Substitutions in a minibinder against an AsnC family transcriptional regulator

Target, an AsnC family transcriptional regulator: MALDNLSRILLSELVEDGRASHIKLAERIGLSATAVARRQRALEEEGVIVGYHARLSQKVLGLGVTVIIRLALNSQSEDALSAFEKAVAKCPSVLRCFLMSGEDDYLLTVVARDVEDFEHVHKTQLSRLPHVARIQSSFALRQVIERPVLPPLQSGEGRHGQADRERRTPRQMT

Starting binder: QKKEHILNLSLPKDSEKEFRFLGGKFLYKDGELKIIAAEKYSGEPYDYSVEKVDDKGNYTIYAKQL

Modelled complex:
């Protein structure tokens, strides 16, 4: 379903302030609080809004390093992929895990306090992952951009704003 | 099959640090990263090497299961 203009504005406000009240949103959008509540609930039910979460400061929490990890498995069988994915789901330091096209099989994002803490994460979480032949860990030097997913731009672009729109239901983002 | 680990890291030029990665112990001092000890990791021996990537404090540690 294509997003109408009011839904795009509502989503944009919620991306900026997920704790915004229906009254505040109503004032900004030009709807009643009841109409906002109904529209927001519909977006949740349709899977456009998949959840609400606090954003935490890595700096304040002392999580001073982010590590990008590329993994190659020694088997590409469905059983090997499934076993790996089940195991990585249990690794609390792994924030994201993608099955990748190309040379490496998986890409992980891990946070840790420092290099010594990452060694501990590697030892207790990553080294135990099944079927792993190669692990390449790269410390991120600087986070240049972090941006939430935004609703599509308001259309002056014609059919592109509605073409092949897929539901935004990231399965394991959070 | 033998495991291979690659660690790409950045160390500030004016810092001094001792740390472990797998069974290897590393010392960073005076802009140089050196392996100073090696032990088995999970019962397996590893061959360690260090590559200085640039003069900006970027290093790569290679650890290959023997």
């Amino acid at each position: 379903m294509a997003l109408d203009n009011l839904s795009r504005i509502l989503l944009s406000e919620l991306v900026e302030d997920g704790r915004a009240s229906h009254i505040k949103l109503a004032e900004r959008i030009g709807l009643s609080a009841t109409a906002v509540a109904r529209r927001q609930r519909a977006l949740e039910e349709e899977g456009v809004i998949v959840g609400y979460h606090a954003r935490l400061s890595q700096k304040v929490l002392g999580l001073g390093v982010t590590v990008i990890i590329r993994l190659a498995l020694n088997s590409q069988s469905e059983d090997a992929l499934s076993a790996f994915e089940k195991a990585v789901a249990k690794c609390p330091s792994v924030l994201r895990c993608f099955l990748m096209s190309g040379e490496d099989d998986y890409l992980l994002t891990v946070v840790a306090r420092d290099v010594e803490d990452f060694e501990h994460v590697h030892k207790t979480q990553l080294s135990r992952l099944p079927h792993v032949a190669r692990i390449q860990s790269s410390f991120a030097l600087r986070q240049v951009i972090e941006r939430p997913v935004l609703p599509p731009l308001q259309s002056g672009e014609g059919r592109h704003g509605q073409a092949d729109r897929e539901r935004r239901t990231p399965r394991q983002m959070t | 099959q033998k495991k291979e680990h690659i660690l790409n890291l950045s160390l500030p030029k004016d810092s001094e640090k001792e740390f472990r990665f797998l069974g290897g112990k590393f010392l960073y001092k005076d802009g140089e990263l050196k392996i100073i000890a090696a032990e088995k990791y999970s019962g397996e021996p590893y061959d360690y090497s260090v590559e200085k990537v640039d003069d900006k404090g970027n290093y790569t540690i290679y650890a290959k299961q023997l």

All structures and binding changes here are computed predictions, and none has been checked by measurement.

1. Q: How do E4D and L7A, both in the binder's first strand, affect the starting design?

A: Predicted binding is weaker, so the starting design remains the parent. There, binder E4 forms backbone hydrogen bonds with target A133 and I135 and lies against R134, while binder L7 rests on target S137 and F139. The variant cannot be placed reliably on the target. Shortening both side chains may remove support for the strand pairing, but their effects cannot be separated.

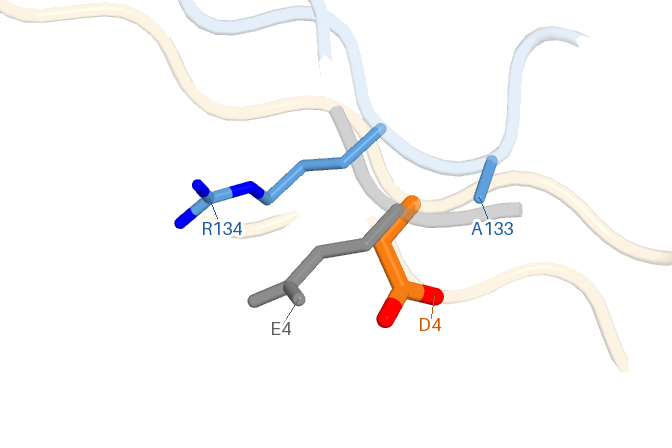
E4D beside target A133 and R134, with the old side chain in gray, the new one in orange and target residues in blue. Only one of the repeated predictions is pictured each time, with dashes for its possible hydrogen bonds; the text follows the consensus of the predictions, so the two can differ.

2. Q: What follows from L9V in the first strand together with L22R in a loop?

A: The variant ranks lower. In the parent, binder L9 leans on target F139, and binder L22 only grazes target E119 and H122. No dependable bound arrangement emerges for the variant, so either the shorter valine or the newly charged arginine could be responsible.

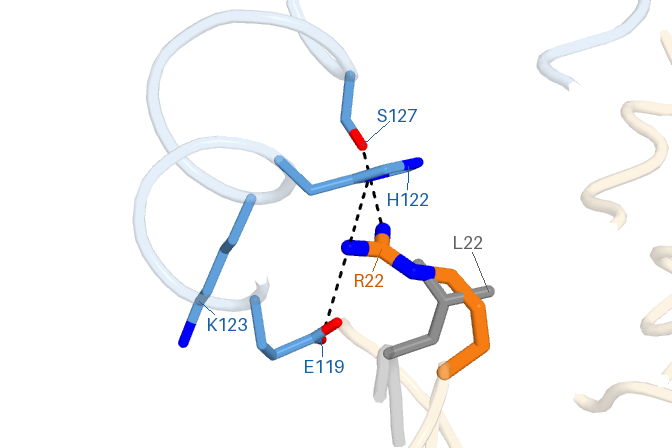
L22R with target E119, H122, K123 and S127.

3. Q: What does the loop substitution S42L do on its own?

A: It is predicted to be helpful, and the variant becomes the parent. Binder S42 has no lasting contact with the target, whereas leucine reaches K123 on a target helix. It probably offers a nonpolar surface to the hydrocarbon portion of that lysine. Binder Y41 also gains a hydrogen bond to target H122, while binder F21 loses contact with the same histidine.

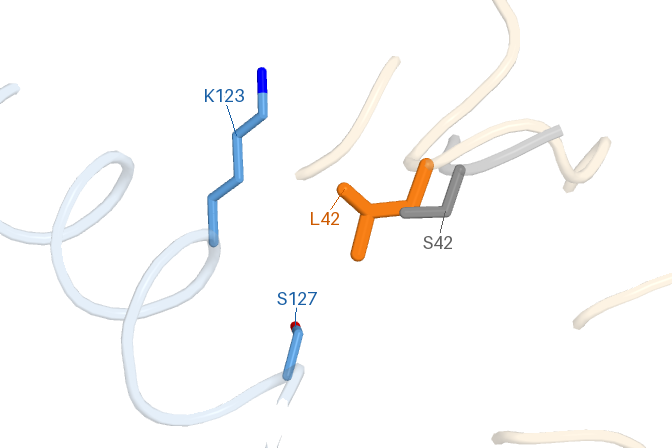
S42L with target K123 and S127.

4. Q: How does the design respond to K2V in the N-terminal loop and H5Y in the first strand?

A: Predicted binding is much stronger, and both substitutions pass into the parent. Binder K2 merely brushes target A133, but valine settles against target V132. Tyrosine keeps the histidine's contacts with target H122 and I135 and extends to S127. Binder K3 gains a backbone hydrogen bond with target A133, and binder F21 meets target F118 and E119, though binder L7 leaves target S137. A nonpolar partner for V132 and a longer ring between the target's strand and helix could both contribute.

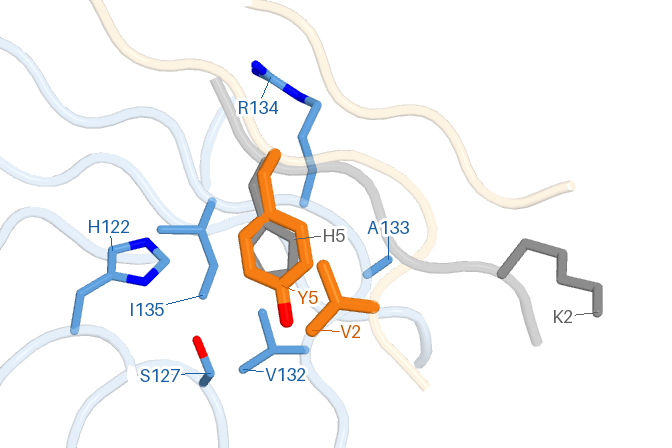
H5Y and K2V with target H122, S127, V132, A133 and I135.

5. Q: Where does a variant with Y5H and S10P, both in the first strand, rank?

A: It ranks lower than the parent. Histidine keeps target H122 but gives up S127 and I135, and binder L42 also loses target S127. Proline retains the serine's contact with target L141 and adds F139, with which binder N8 gains a backbone hydrogen bond. The losses around position 5 may outweigh these gains, although proline's constrained backbone could carry its own cost.

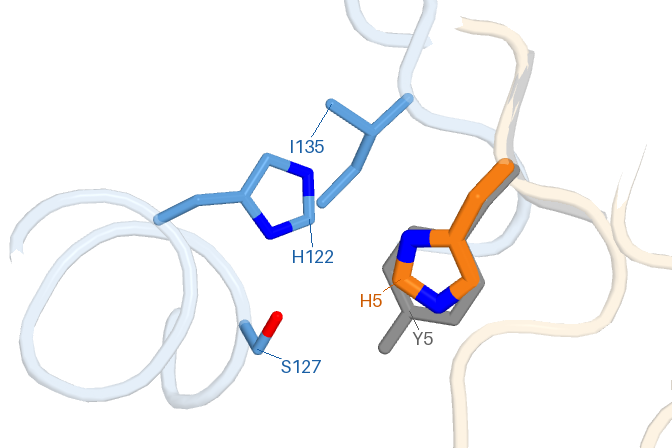
Y5H with target H122, S127 and I135.

6. Q: What is the effect of Y5H alone?

A: It is predicted to be harmful, which shows that the tyrosine itself matters in this parent. The smaller ring again touches target H122 without reaching S127 or I135. Binder F21 comes away from target F118 and E119, and binder L42 from target S127. Tyrosine therefore seems both to fill its own site and to help seat other binder residues against the helix.

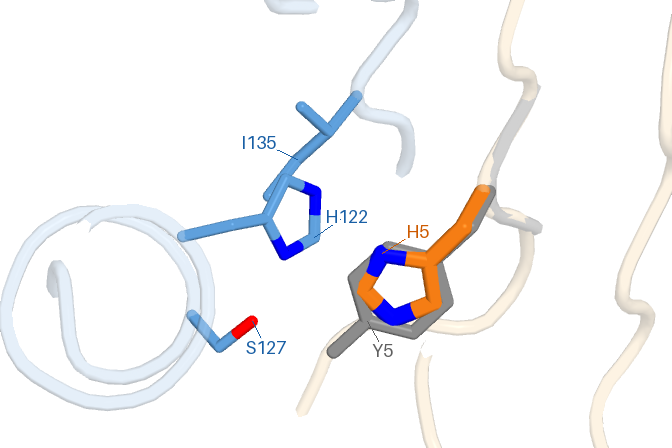
The single substitution Y5H beside target H122, S127 and I135.

7. Q: What happens when Y5H is paired with L7F on the same strand?

A: Predicted binding is weaker. Histidine forms a hydrogen bond to target H122 but again lacks the tyrosine's reach. At binder position 7, phenylalanine contacts target H122 and S137, where leucine contacts F139. Binder F21 loses target E119 and H122. Since Y5H is unfavorable alone, this result says little about L7F.

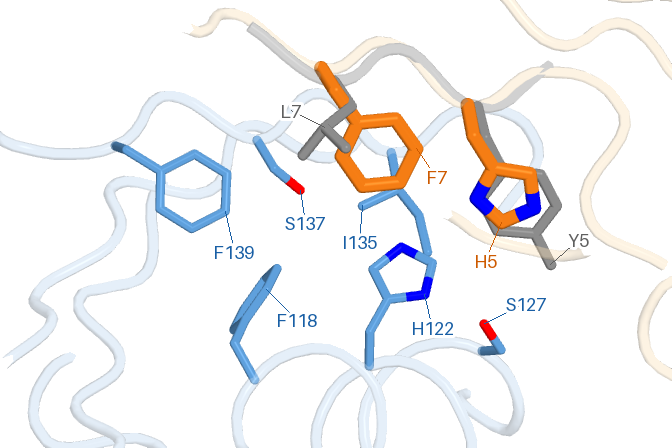
Y5H and L7F with target F118, H122, S127, I135, S137 and F139.

8. Q: How does V2F, in the N-terminal loop, compare with the parent?

A: This variant ranks lower. Phenylalanine keeps the valine's contact with target V132 and spreads to L126, S127 and I135. Elsewhere, binder Y5, L9 and F21 lose target S127, F139 and F118, respectively. The bulky ring may win its local contacts by shifting the rest of the binder out of place.

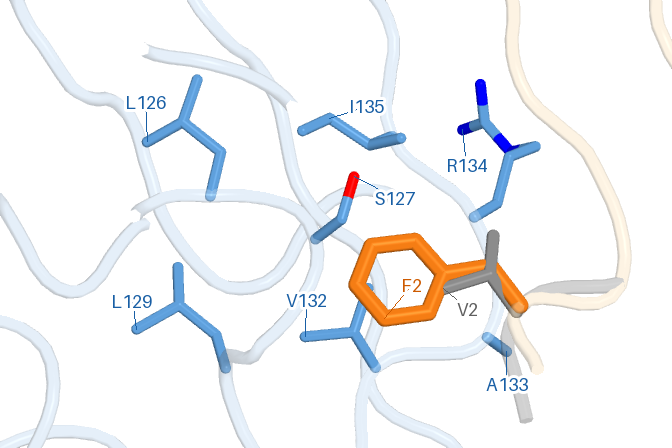
V2F with target L126, S127, V132 and I135.

9. Q: What comes of combining I6T in the first strand with Y41S in a loop?

A: Predicted binding is much weaker. Threonine preserves the isoleucine's backbone hydrogen bonds with target I135 and S137 and its contact with Q136. Serine, however, loses the hydrogen bonds that binder Y41 makes to target H122 and S127, along with its packing against K123 and S127. Binder Y5 and F21 also shed contacts with the helix. This pattern points toward Y41S, though a cost from I6T cannot be excluded.

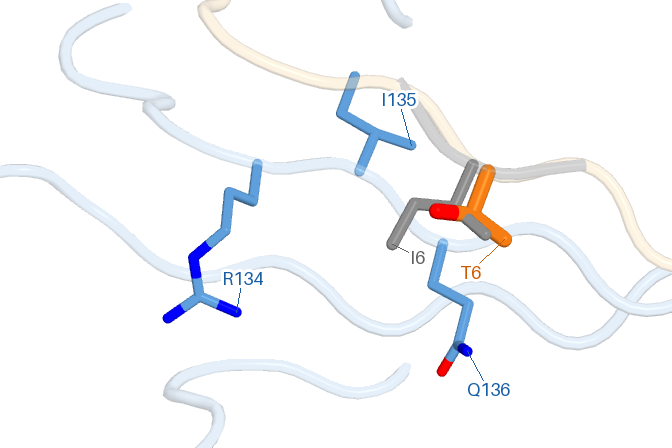
I6T with target R134, I135 and Q136.

10. Q: How does L9I, in the first strand, fare?

A: It is predicted to be harmless but brings no clear gain, so the parent keeps leucine. Both isomers lie against target F139, and binder N8 gains a backbone hydrogen bond with that residue. The target's aromatic ring appears to accept either shape of nonpolar side chain.

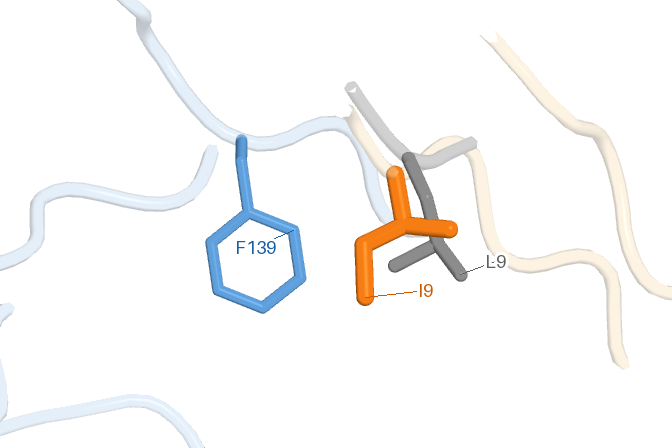
L9I beside target F139.

11. Q: What do the first-strand substitutions Y5T and S10M do together?

A: The variant ranks far lower. Threonine only skims target H122 and I135, whereas tyrosine sits against both and reaches S127. Binder Y41 loses its hydrogen bond to target H122, and binder L42 parts from target K123. Methionine keeps the serine's contact with target L141, so removing the ring at position 5 is the likelier cause.

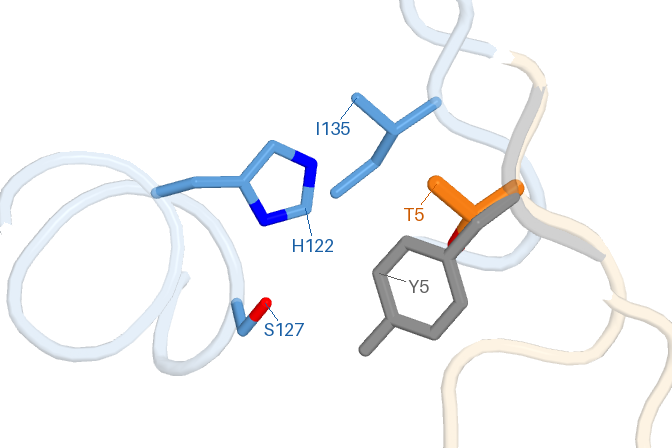
Y5T with target H122, S127 and I135.

12. Q: What does S10V do by itself?

A: Predicted binding is about the same, and the parent keeps serine. Valine touches L141, in a target loop, just as serine does. Making this end of the binder strand more hydrophobic apparently adds little.

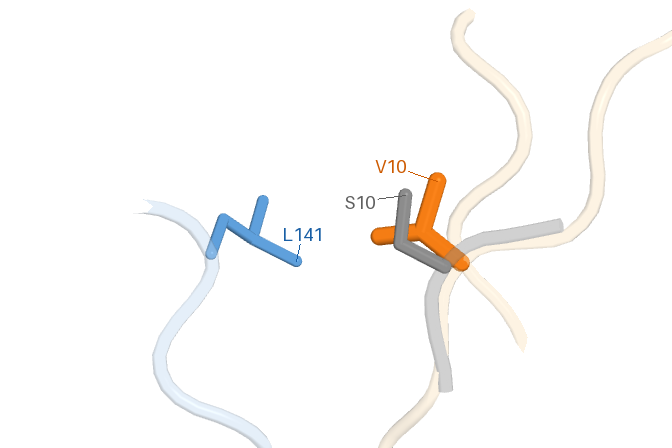
S10V beside target L141.

13. Q: How do Q1Y at the N-terminus and L7T in the first strand change the ranking?

A: The pair ranks lower. Binder position 1 stays at the fringe, with glutamine grazing target V132 and tyrosine grazing target N74. Threonine still meets target F139. Despite some gains elsewhere, binder V2 loses target V132, binder K3 its backbone bond with target A133, and binder Y5 its contact with target S127. The binder's N-terminal end seems to loosen, and either substitution could be the cause.

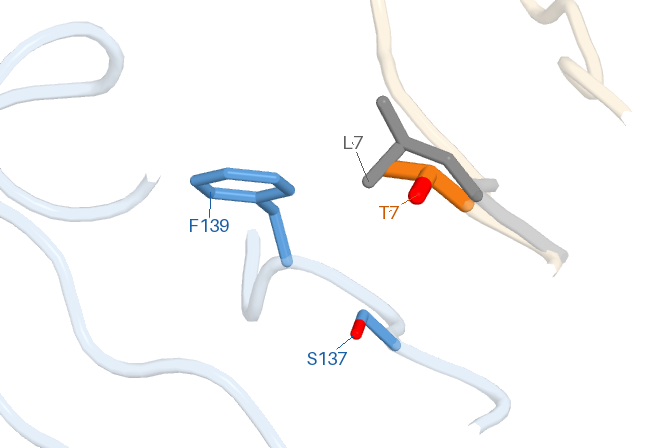
L7T with target S137 and F139.

14. Q: What is the outcome of the single loop substitution Y41L?

A: It is predicted to be harmful. Binder Y41 hydrogen-bonds to target H122 and S127 and lies along K123, but leucine makes no persistent contact. Neighboring binder L42 also loses target K123. Hydrophobicity alone seems insufficient at a position that probably needs the tyrosine's reach, its hydroxyl group or both.

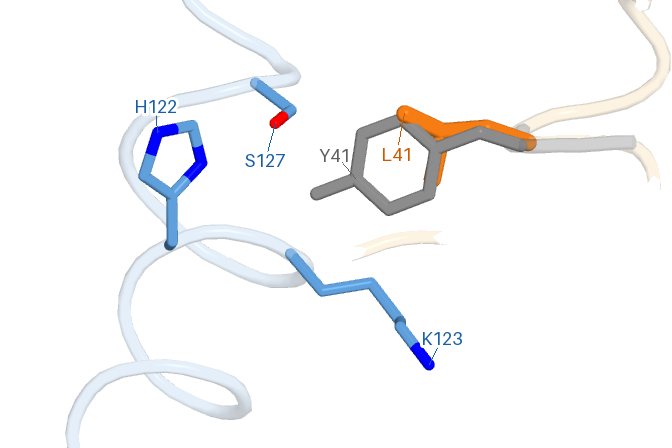
Y41L with target H122, K123 and S127.

15. Q: What happens when S10E places a negative charge on the first strand?

A: The ranking is essentially unchanged, and the parent stays. Glutamate maintains the contact with target L141, and binder N8 gains a backbone hydrogen bond with target F139. With serine, valine and glutamate performing alike, this position seems largely indifferent to polarity.

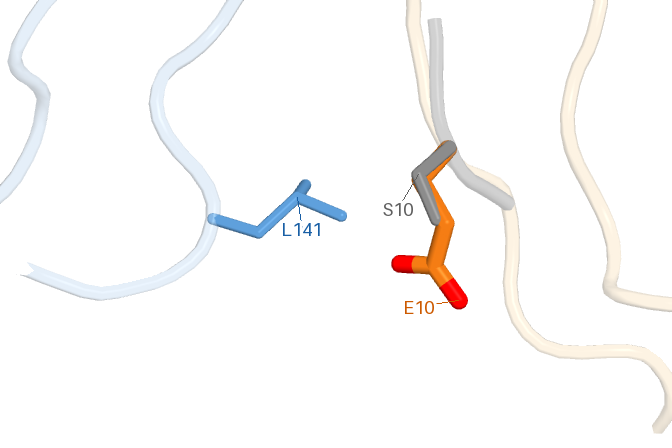
S10E beside target L141.

16. Q: How does L7F in the first strand perform alongside L22A in a loop?

A: Predicted binding is stronger, and this variant becomes the parent. Phenylalanine trades the leucine's contact with target F139 for H122 and S137, while alanine gives up a marginal touch on target E119 and H122. Binder F21 moves from target E119 and H122 to V115 and F139. Binder N8 gains a backbone bond with target F139, although binder Y41 loses its hydrogen bond to target S127. The two binder phenylalanines may now cover the nonpolar surface better, but neither substitution can take the credit alone.

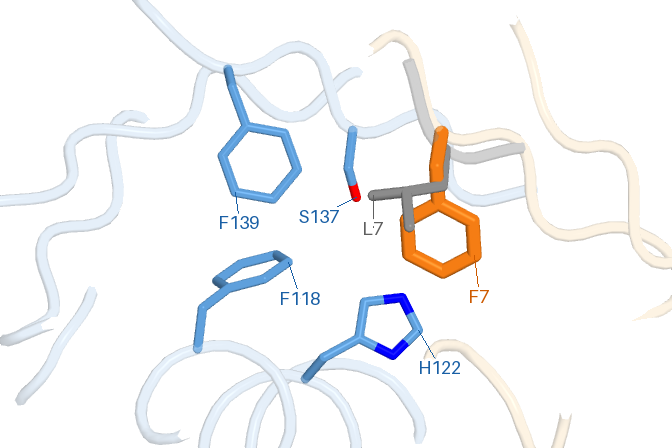
L7F with target F118, H122, S137 and F139.

17. Q: What results from the adjacent first-strand substitutions N8F and L9K?

A: Predicted binding is far weaker. In the parent, binder N8 hydrogen-bonds to target Q136 and S138 and pairs its backbone with S137 and F139, while binder L9 covers target F139. The variant has no trustworthy bound structure, so its contacts are unknown. Phenylalanine cannot make the asparagine's side-chain hydrogen bonds, and lysine brings charge to a nonpolar contact, so both plausibly contribute.

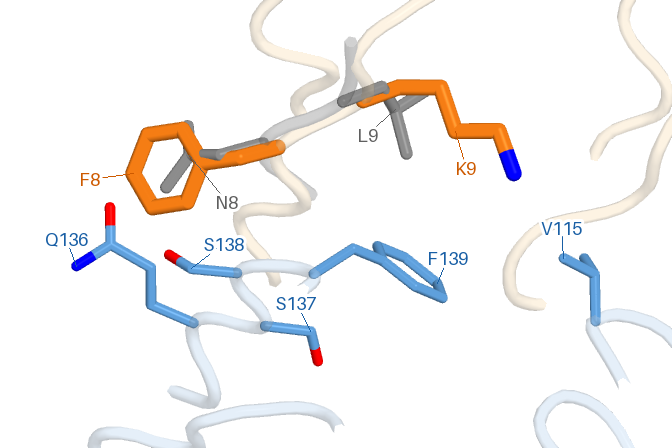
N8F and L9K, laid onto the parent's pose, with target V115, Q136, S137, S138 and F139.

18. Q: Where do L9M in the first strand and R20N in the second leave the design?

A: It ranks about level with the parent, and neither substitution is kept. Methionine takes over the leucine's contact with target F139, and asparagine the arginine's with target E119. This suggests that a positive charge at binder position 20 is dispensable, despite the nearby glutamate.

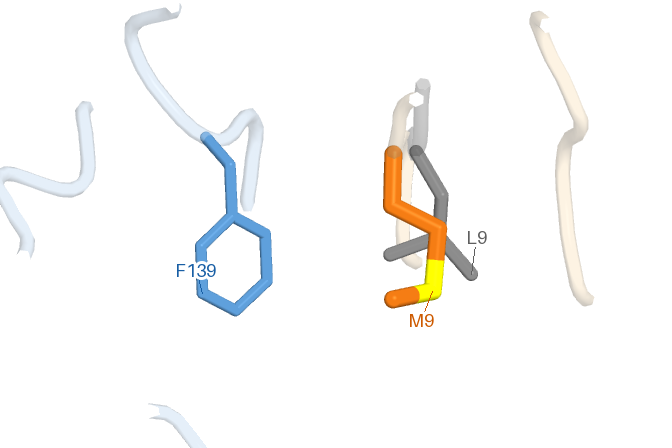
L9M beside target F139.

19. Q: What do V2K in the N-terminal loop and Y5H in the first strand do to this parent?

A: Together they are predicted to be harmful. Lysine abandons the valine's contacts with target V132 and I135 and scarcely reaches A133. Histidine keeps target H122 and I135 but loses both the contact and the hydrogen bond with S127. Binder K3 exchanges its backbone pairing with target A133 for a hydrogen bond to the backbone of target S127. The result fits the cost of Y5H alone and leaves the share of V2K unresolved.

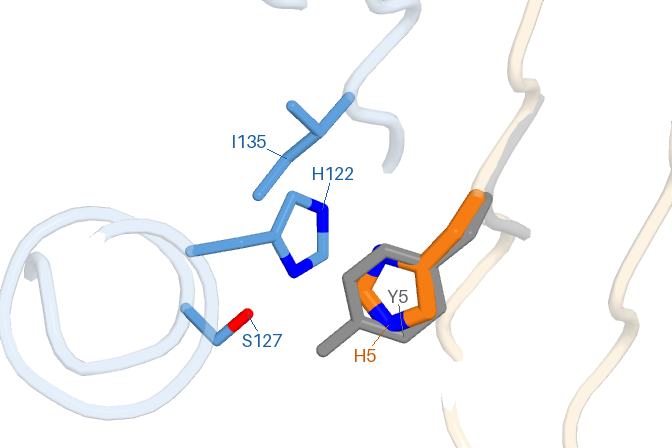
Y5H near target H122, S127 and I135.

The best design overall is that of trial 16, which carries K2V, H5Y, L7F, L22A and S42L. It ranks far higher than the start, and its interface is predicted with confidence.

Final binder: QVKEYIFNLSLPKDSEKEFRFAGGKFLYKDGELKIIAAEKYLGEPYDYSVEKVDDKGNYTIYAKQL

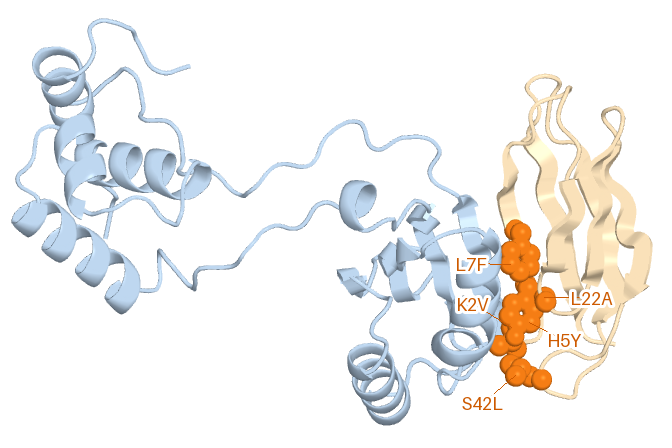
The whole final complex, with the target in pale blue, the binder in pale orange and the side chains that differ from the start as orange spheres.

For this target, the predictions favor a binder that pairs its backbone with the target strand from A133 to F139, here through binder K3, E4, I6 and N8. Along that stretch, they favor a compact nonpolar valine at binder position 2 and a tyrosine at 5 that bridges target I135 to H122 and S127. Asparagine at binder position 8 supplies hydrogen bonds to target Q136 and S138, and leucine, isoleucine or methionine at 9 covers target F139. Phenylalanine at binder position 7 is favored in combination with alanine at 22.

Against the target's helical surface, the predictions favor binder Y41 for its hydrogen bonding and reach, and binder L42 as a nonpolar partner for target K123, while binder F21 covers target V115, F118 and F139. Binder position 10 tolerates varied chemistry, and position 20 appears to accept a neutral residue.

The predictions argue against a smaller side chain at binder position 5, phenylalanine at 2 and removal of the tyrosine at 41. On the evidence of paired substitutions only, they also disfavor shortening the side chain at 7, and combining an aromatic ring at 8 with a positive charge at 9.